The target was an HTH arsR-type domain-containing protein from Geoglobus.

Target sequence: MISPQELMVISQFESKELEIFKGILKTISKRGVPEILFCLKRGEKKFSQIMFETRLNPGVLGRHLKELKSLNMVDKEGDYYFLTDVGIGAIEILEDLKRLAALIEN

Starting nanobody (VHH) binder, numbered sequentially along the chain: QVQLVESGGGLVRTGGSLRLSCAASGSNLNILSMKWYRQAPGLQREWIATITRRGRTNYASSVEGRFTGSRENEETVYLYLNNLEPEDTAVYYCEVLDRNSDRYYWGQGTQVTVSS

Co-folded model of the target and the binder:
């Protein structure tokens, strides 16, 4: 039997929210994506700066930046890419995952 | 073309607090983020905080939880330094990128000294 408290926890997530959560997690776990997000943590950067710091080839970087823009994690103003509020939230998730990984390893 | 003035530094005791400010001035400014760095004697400059145009903040792990940045407007930011330790003794610098000039600018810095 599911307790009333367990039922409340389960009902906190609507199906639309769950799909959004899955999309966020899928994107931020892709190879190269965490590196882009952490690269932008310090501030806005041009494509060439991101490419140099992440060591991603231009094709991979371009596709990742397009996907991050479509999820509103990154935006562009002129030649400069930067983290949106959503992107800053994604960084916070990744930092929490690092802390969790440390607990698992110990 | 862009002038940055940091202020608010001083001498405080361990556990004390300070508020630093950075004001950018000049004609035709287009500033995205404003950043804080510090440099202790004999060490390289250390990035400590970035405040975005909308006022969101990112911090270096060395200061997270103790320092809080905020942005009053596109040209002025503050850095609240709390629970200061002697290791926080440094010259604190503000940096901006002006998109119109596509150049980085630094202020002269403001000295923070934390005594035991």
């Amino acid at each position: 039997m599911i307790s009333p408290q367990e039922l409340m926890v389960i009902s906190q997530f609507e199906s639309k929210e769950l799909e959004i959560f899955k999309g966020i997690l899928k994107t931020i776990s892709k190879r190269g994506v965490p590196e882009i997000l952490f690269c932008l943590k310090r501030g806005e950067k041009k494509f060439s700066q991101i490419m140099f710091e992440t060591r991603l080839n231009p094709g991979v970087l371009g596709r990742h930046l397009k996907e991050l823009k479509s999820l509103n994690m990154v935006d562009k103003e002129g030649d400069y890419y930067f983290l949106t509020d959503v992107g800053i939230g994604a960084i916070e998730i990744l930092e929490d995952l690092k802390r969790l990984a440390a607990l698992i390893e110990n | 073309q862009v002038q940055l003035v940091e202020s608010g530094g001083g001498l405080v005791r361990t556990g004390g607090s300070l508020r630093l400010s950075c004001a950018a001035s000049g004609s035709n400014l287009n500033i995205l983020s404003m950043k804080w760095y510090r440099q202790a004697p004999g060490l390289q400059r250390e990035w400590i905080a970035t405040i975005t145009r909308r006022g969101r903040t990112n911090y270096a792990s060395s200061v997270e939880g103790r320092f809080t940045g905020s942005r009053e407007n596109e040209e002025t930011v503050y850095l609240y330094l709390n629970n200061l330790e002697p290791e926080d003794t440094a010259v604190y610098y503000c940096e901006v990128l002006d998109r119109n000039s596509d150049r980085y600018y630094w202020g002269q810095g403001t000295q923070v000294t934390v005594s035991s």

All structures and changes in binding described here were predicted by computation, and none was measured.

## Variant 1

Y104F altered the binder's CDR3, where Tyr104 grazed target Glu44 and Gln49. According to the structural model, the mutation decreased binding to the target. No reliable pose emerged. Phenylalanine lacks only the hydroxyl, so that group may have mattered more than its marginal contacts suggested.

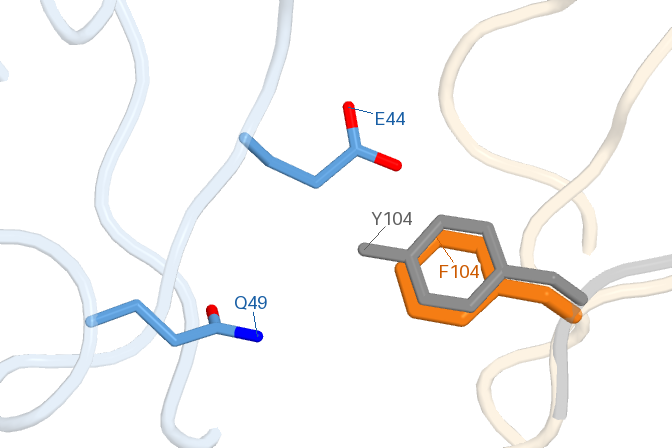
Y104F near target Glu44 and Gln49, with the old side chain in gray, the new one in orange and target residues in blue. Here and below, any dashes link polar atoms that lie close in one sampled model; the description keeps to bonds found in a majority of the models.

## Variant 2

L32Q in CDR1 was combined with R99Y and D102Y in CDR3. Binder Leu32 had rested on target Glu44, Arg99 had lain against target Glu77 and Tyr80, and Asp102 had paired with target Lys46 and hydrogen-bonded to Tyr80. The combination was likely detrimental to binding relative to the running best. The complex could not be modelled with confidence, and no single mutation could be blamed.

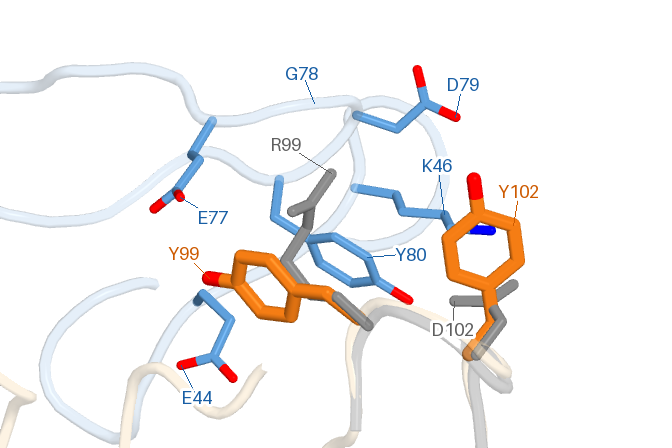
D102Y and R99Y, overlaid on the earlier design's pose, near target Lys46, Glu77 and Tyr80.

## Variant 3

N58H replaced a CDR2 asparagine that lay against target Lys41 and hydrogen-bonded to its backbone. According to the prediction, this variant bound the target worse than the running best. Its placement was uncertain, possibly because the imidazole ring was too bulky for the space beside Lys41.

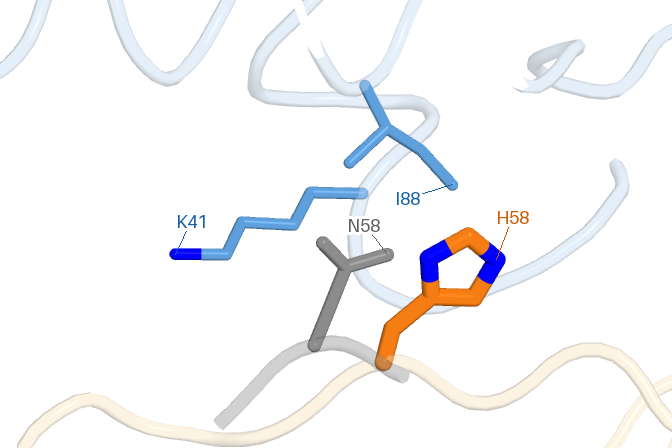
N58H near target Lys41 and Ile88.

## Variant 4

S33G in CDR1 accompanied R54S and R56K in CDR2. Binder Ser33 had hydrogen-bonded to target Glu44, and Arg54 had only brushed target Asp85. Binder Arg56 had lain across target Asp85 and Ile88 and formed a salt bridge with Glu92. In the structural model, these mutations increased binding, and all three were carried forward.

Ser54 donated a hydrogen bond to Asp85, Gly33 made no stable contact, and Lys56 kept the packing without the salt bridge. Elsewhere, binder Tyr104 gained a hydrogen bond to Glu44, while Asp102 lost its pairing with target Lys46. The new hydrogen bonds may have outweighed the losses, although individual contributions were unresolved.

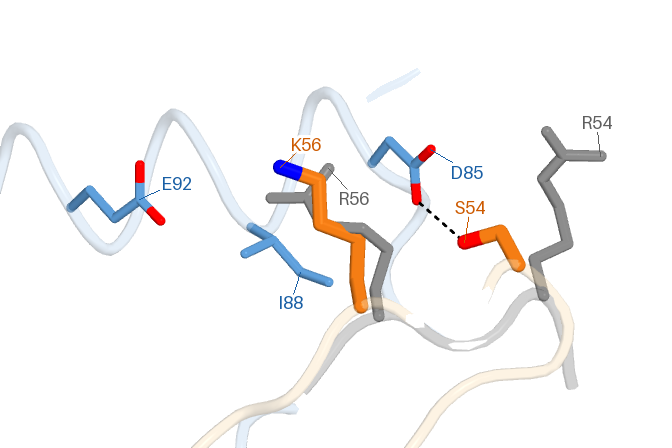
R56K and R54S near target Asp85, Ile88 and Glu92.

## Variant 5

R99K changed a CDR3 arginine that packed against target Glu77 and Tyr80 and hydrogen-bonded to the Glu77 backbone. The mutation was predicted to be detrimental to binding relative to the running best. Lys99 stayed against Glu77 and formed a salt bridge with it, but lost both the backbone bond and Tyr80. Covering the aromatic ring may therefore have been worth more than the charge pair.

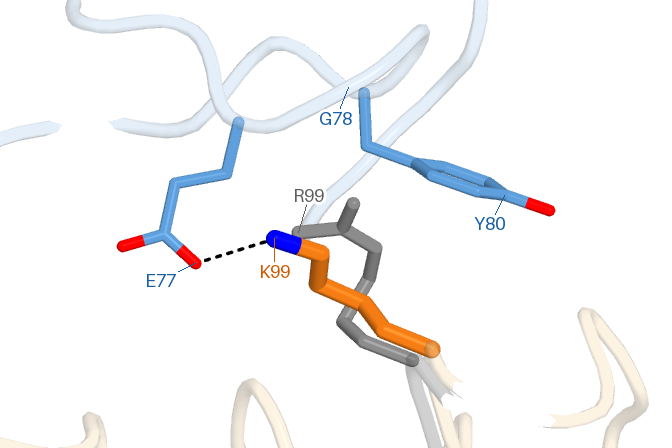
R99K near target Glu77, Gly78 and Tyr80.

## Variant 6

S54E, N58L and L97D were introduced together. Binder Ser54 had bonded to target Asp85, Asn58 had engaged target Lys41, and Leu97 in CDR3 had packed against target Glu44 and Tyr80. According to the prediction, the variant bound far worse than the running best. No dependable pose was found. Two new carboxylates at positions facing Asp85 and Glu44 plausibly caused repulsion, though the leucine could also have contributed.

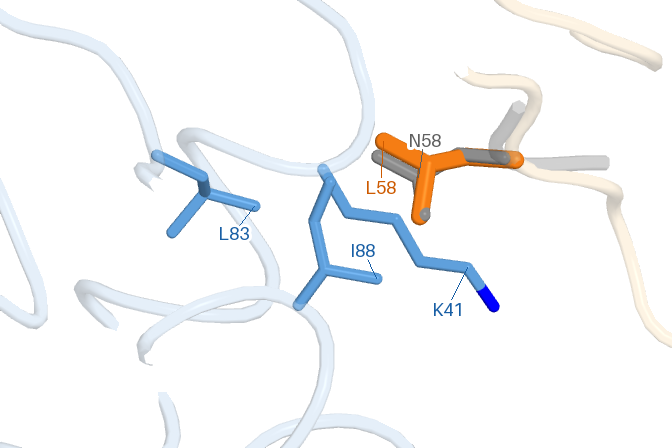
N58L near target Lys41, Leu83 and Ile88.

## Variant 7

S54R restored the starting arginine in place of the serine that hydrogen-bonded to target Asp85. According to the structural model, this decreased binding. Arg54 did form a salt bridge with Asp85, so complementary charge was apparently insufficient. A short hydroxyl side chain may have reached the carboxylate at less cost in flexibility.

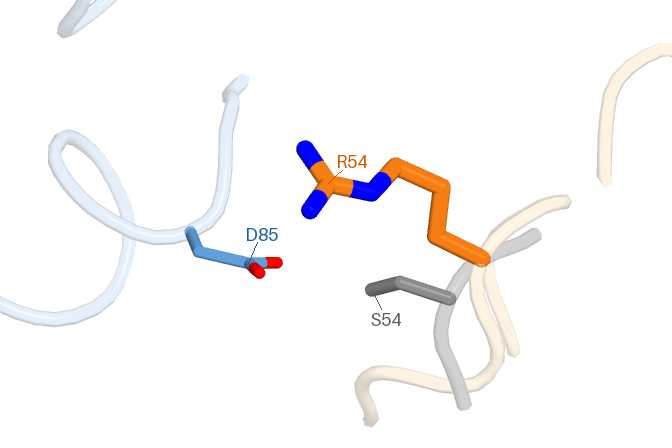
S54R near target Asp85.

## Variant 8

This variant carried L32Y, S54N and R99K. Binder Leu32 had contacted target Glu44, Glu77 and Phe82, Ser54 had bonded to target Asp85, and Arg99 had engaged target Glu77 and Tyr80. The set was likely highly detrimental to binding relative to the running best.

Tyr32 lay against Glu77 and bonded to its backbone but left Glu44 and Phe82. Asn54 had no lasting contact, and Lys99 kept only a salt bridge to Glu77. Binder Asp102 regained target Lys46, but binder Thr50 and Lys56 lost packing on target Arg42 and Asp85, respectively, and Asn58 lost its bond to the target Lys41 backbone. These scattered losses suggested a shift of the whole interface.

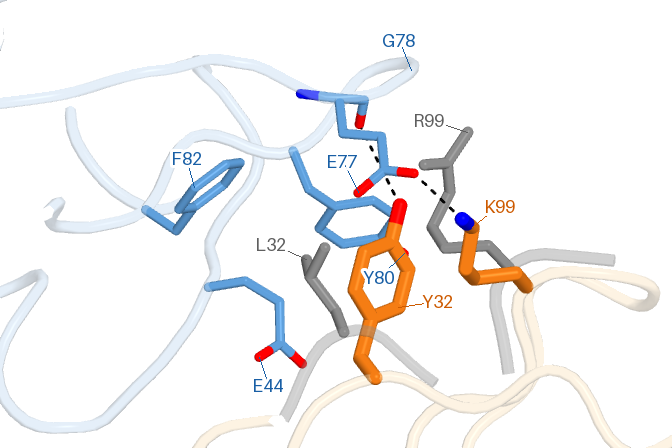
L32Y and R99K near target Glu44, Glu77, Tyr80 and Phe82.

## Variant 9

K56R and T57V in CDR2 were joined by N100S in CDR3. Binder Lys56 had packed against target Asp85 and Ile88, whereas Thr57 and Asn100 had no persistent contacts. According to the prediction, the variant bound better than the running best, and all three mutations were kept. Arg56 retained the packing and recovered the salt bridge with target Glu92. Because Val57 and Ser100 made no stable contacts, arginine's longer reach was a plausible explanation, although it was not tested alone.

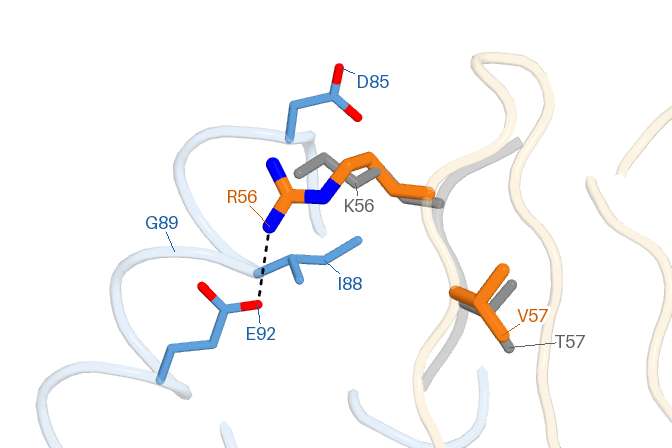
K56R and T57V near target Asp85, Ile88 and Glu92.

## Variant 10

N58A shortened the binder asparagine that bonded to the target Lys41 backbone and now packed against both Lys41 and Ile88. In the structural model, the mutation increased binding, and it joined the running best.

Ala58 kept both packing contacts. Binder Thr50 left target Arg42 and took over the bond to the Lys41 backbone, Thr52 gained a hydrogen bond to target Asp85, and Leu32 reached target Tyr80. The small methyl group probably let CDR2 settle more snugly, consistent with the earlier result for histidine.

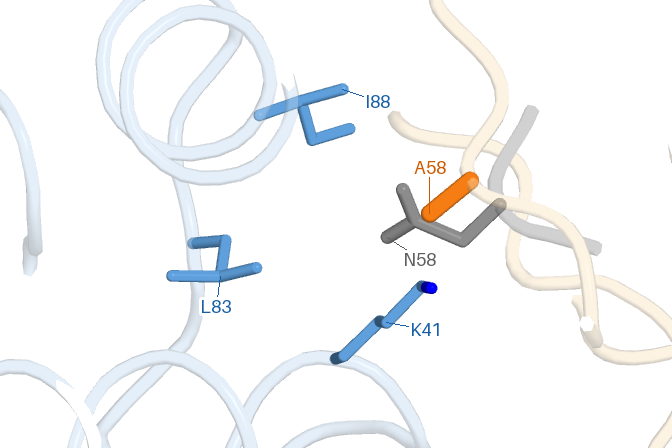
N58A near target Lys41, Leu83 and Ile88.

## Variant 11

A58D put a carboxylate where the binder's alanine touched target Lys41 and Ile88. This was predicted to be highly detrimental to binding relative to the running best. The model gave no trustworthy pose. Despite the nearby lysine, the site probably offered a tight, largely nonpolar surface on which burying a charge was costly.

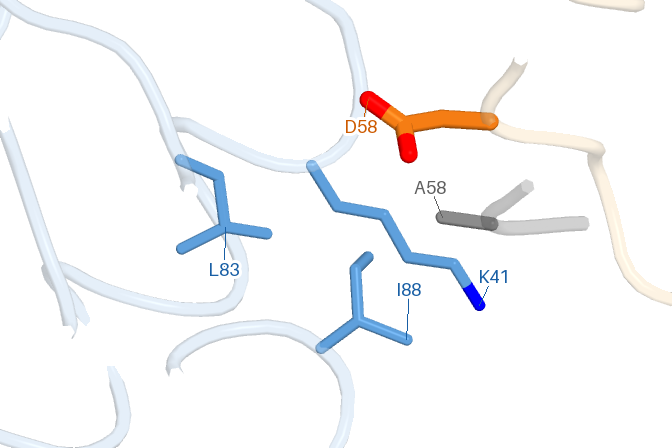
A58D near target Lys41, Leu83 and Ile88.

## Variant 12

K35N, T50A and L97F were combined. Binder Lys35 in CDR1 had formed a salt bridge with target Glu44, Thr50 had bonded to the target Lys41 backbone, and Leu97 had rested on Glu44 and target Tyr80. According to the prediction, the variant bound far worse than the running best. It could not be placed reliably. Loss of two polar anchors or crowding by phenylalanine could each have been responsible.

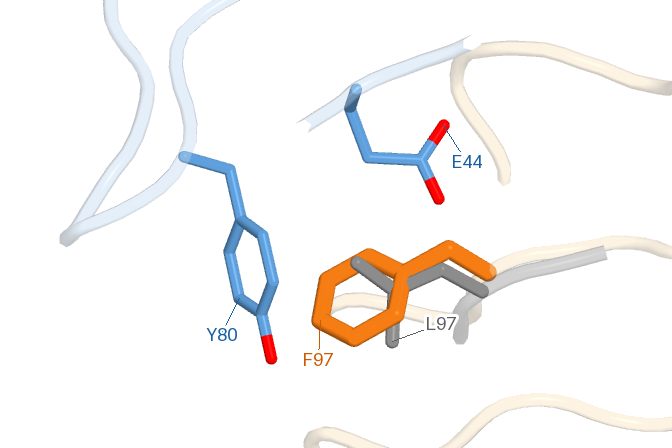
L97F, overlaid on the earlier design's pose, near target Glu44 and Tyr80.

## Variant 13

S54R was combined with R99A and Y104N. Binder Ser54 had bonded to target Asp85, and Tyr104 had packed against and bonded to target Glu44. Binder Arg99 had covered target Glu77 and Tyr80, holding Glu77 by a backbone hydrogen bond and a salt bridge. According to the structural model, the mutations decreased binding. Arg54 only skimmed Asp85, and Ala99 and Asn104 made no stable contacts. A new hydrogen bond from binder Asn30 to Glu77 apparently did not compensate.

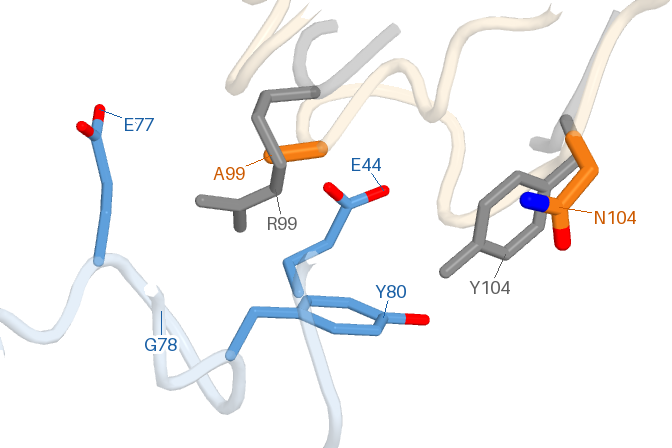
R99A and Y104N near target Glu44, Glu77 and Tyr80.

## Variant 14

R99L replaced the same arginine, with its packing on target Glu77 and Tyr80 and its polar bonds to Glu77. The mutation was likely about neutral for binding relative to the running best, and it was not retained. Leu99 packed against both residues without polar bonds, while binder Leu32 lost Tyr80. Together with the lysine result, this suggested that contact with Tyr80 mattered more at position 99 than positive charge.

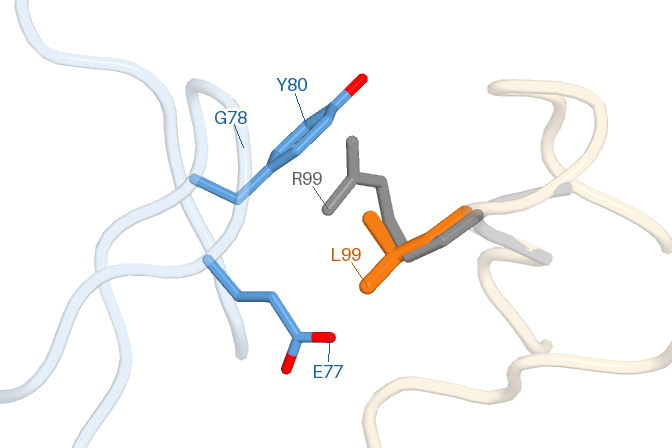
R99L near target Glu77, Gly78 and Tyr80.

## Variant 15

This variant carried T50E, R56I and L97M. Binder Thr50 had bonded to the target Lys41 backbone, Arg56 had spanned target Asp85, Ile88 and Glu92, and Leu97 had contacted target Glu44 and Tyr80. According to the prediction, it bound far worse than the running best. No convincing pose resulted. Glutamate may have fitted poorly in place of threonine, and isoleucine could not pair with Glu92, but the effects were not separable.

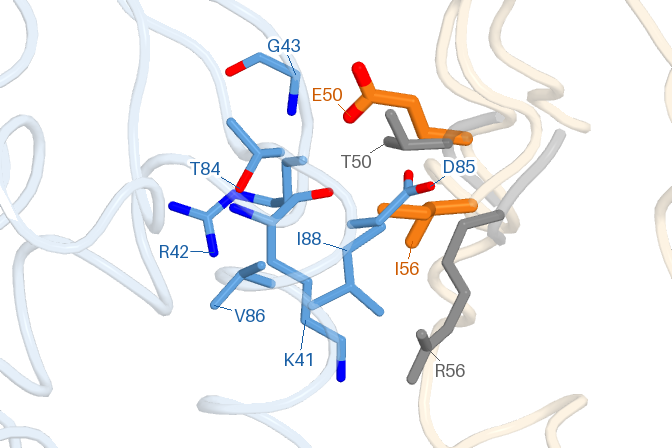
R56I and T50E, overlaid on the earlier design's pose, near target Lys41, Arg42, Asp85 and Ile88.

## Variant 16

K35R, R56Y and L97F replaced binder residues that had, respectively, paired with target Glu44, spanned target Asp85, Ile88 and Glu92, and packed on Glu44 and target Tyr80. In the structural model, the mutations greatly decreased binding. The pose was unresolved. Larger side chains at positions 35 and 97 may have crowded Glu44, though neither was tested alone.

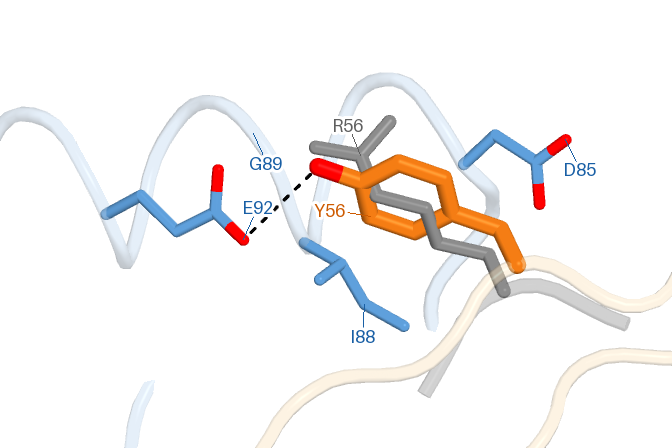
R56Y near target Asp85, Ile88 and Glu92.

## Variant 17

R56Y alone replaced the arginine that packed on target Asp85 and Ile88 and paired with Glu92. It was likely detrimental to binding relative to the running best. Tyr56 touched only Asp85, and binder Asn30 gained a hydrogen bond to target Glu77. Losing Ile88 and Glu92 probably explained the decline, and the larger drop in variant 16 implicated the accompanying mutations.

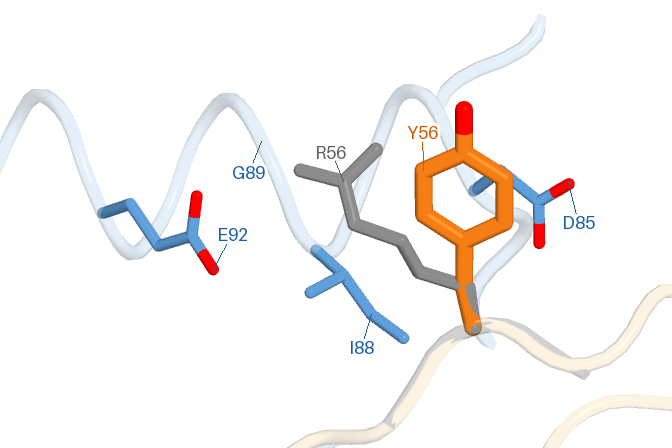
R56Y as a single mutation near target Asp85, Ile88 and Glu92.

## Final design and target preferences

Variant 10 was the best overall, differing from the start by S33G, R54S, T57V, N58A and N100S. It had a confidently modelled interface and was predicted to bind far better than the starting nanobody.

Final sequence: QVQLVESGGGLVRTGGSLRLSCAASGSNLNILGMKWYRQAPGLQREWIATITRSGRVAYASSVEGRFTGSRENEETVYLYLNNLEPEDTAVYYCEVLDRSSDRYYWGQGTQVTVSS

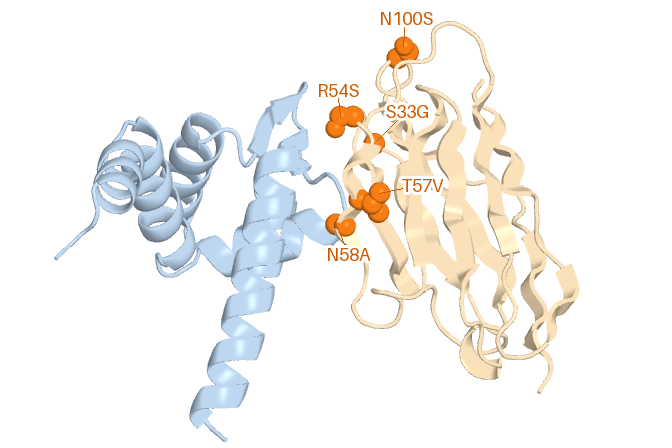
The whole final complex, with the target in pale blue, the binder in pale orange and side chains differing from the start as orange spheres.

Around target Lys41 and Ile88, the predictions favored a small, nonpolar residue at binder position 58. Binder Thr50 and Tyr59 bonded to Lys41 nearby, and framework Trp47 covered Lys41 and target Arg42. Target Asp85 was best met by short hydroxyl side chains, Ser54 alongside Thr52, and target Glu92 by arginine at position 56.

Target Glu44 was held by binder Lys35 and the hydroxyl of Tyr104, with Leu32 and Leu97 packing against it and target Tyr80. Binder Arg53 paired with target Glu77, and position 99 suited a side chain covering both Glu77 and Tyr80, whether arginine or leucine. Two like-charge pairs remained untested: binder Glu64 near target Glu95, and binder Glu95 near target Glu44.

The predictions disfavored bulk or charge at position 58, arginine at 54, tyrosine at 56, lysine at 99 and loss of the hydroxyl at 104. Changes at positions 32, 35, 50 and 97 were also unfavorable, although they were seen only in combinations.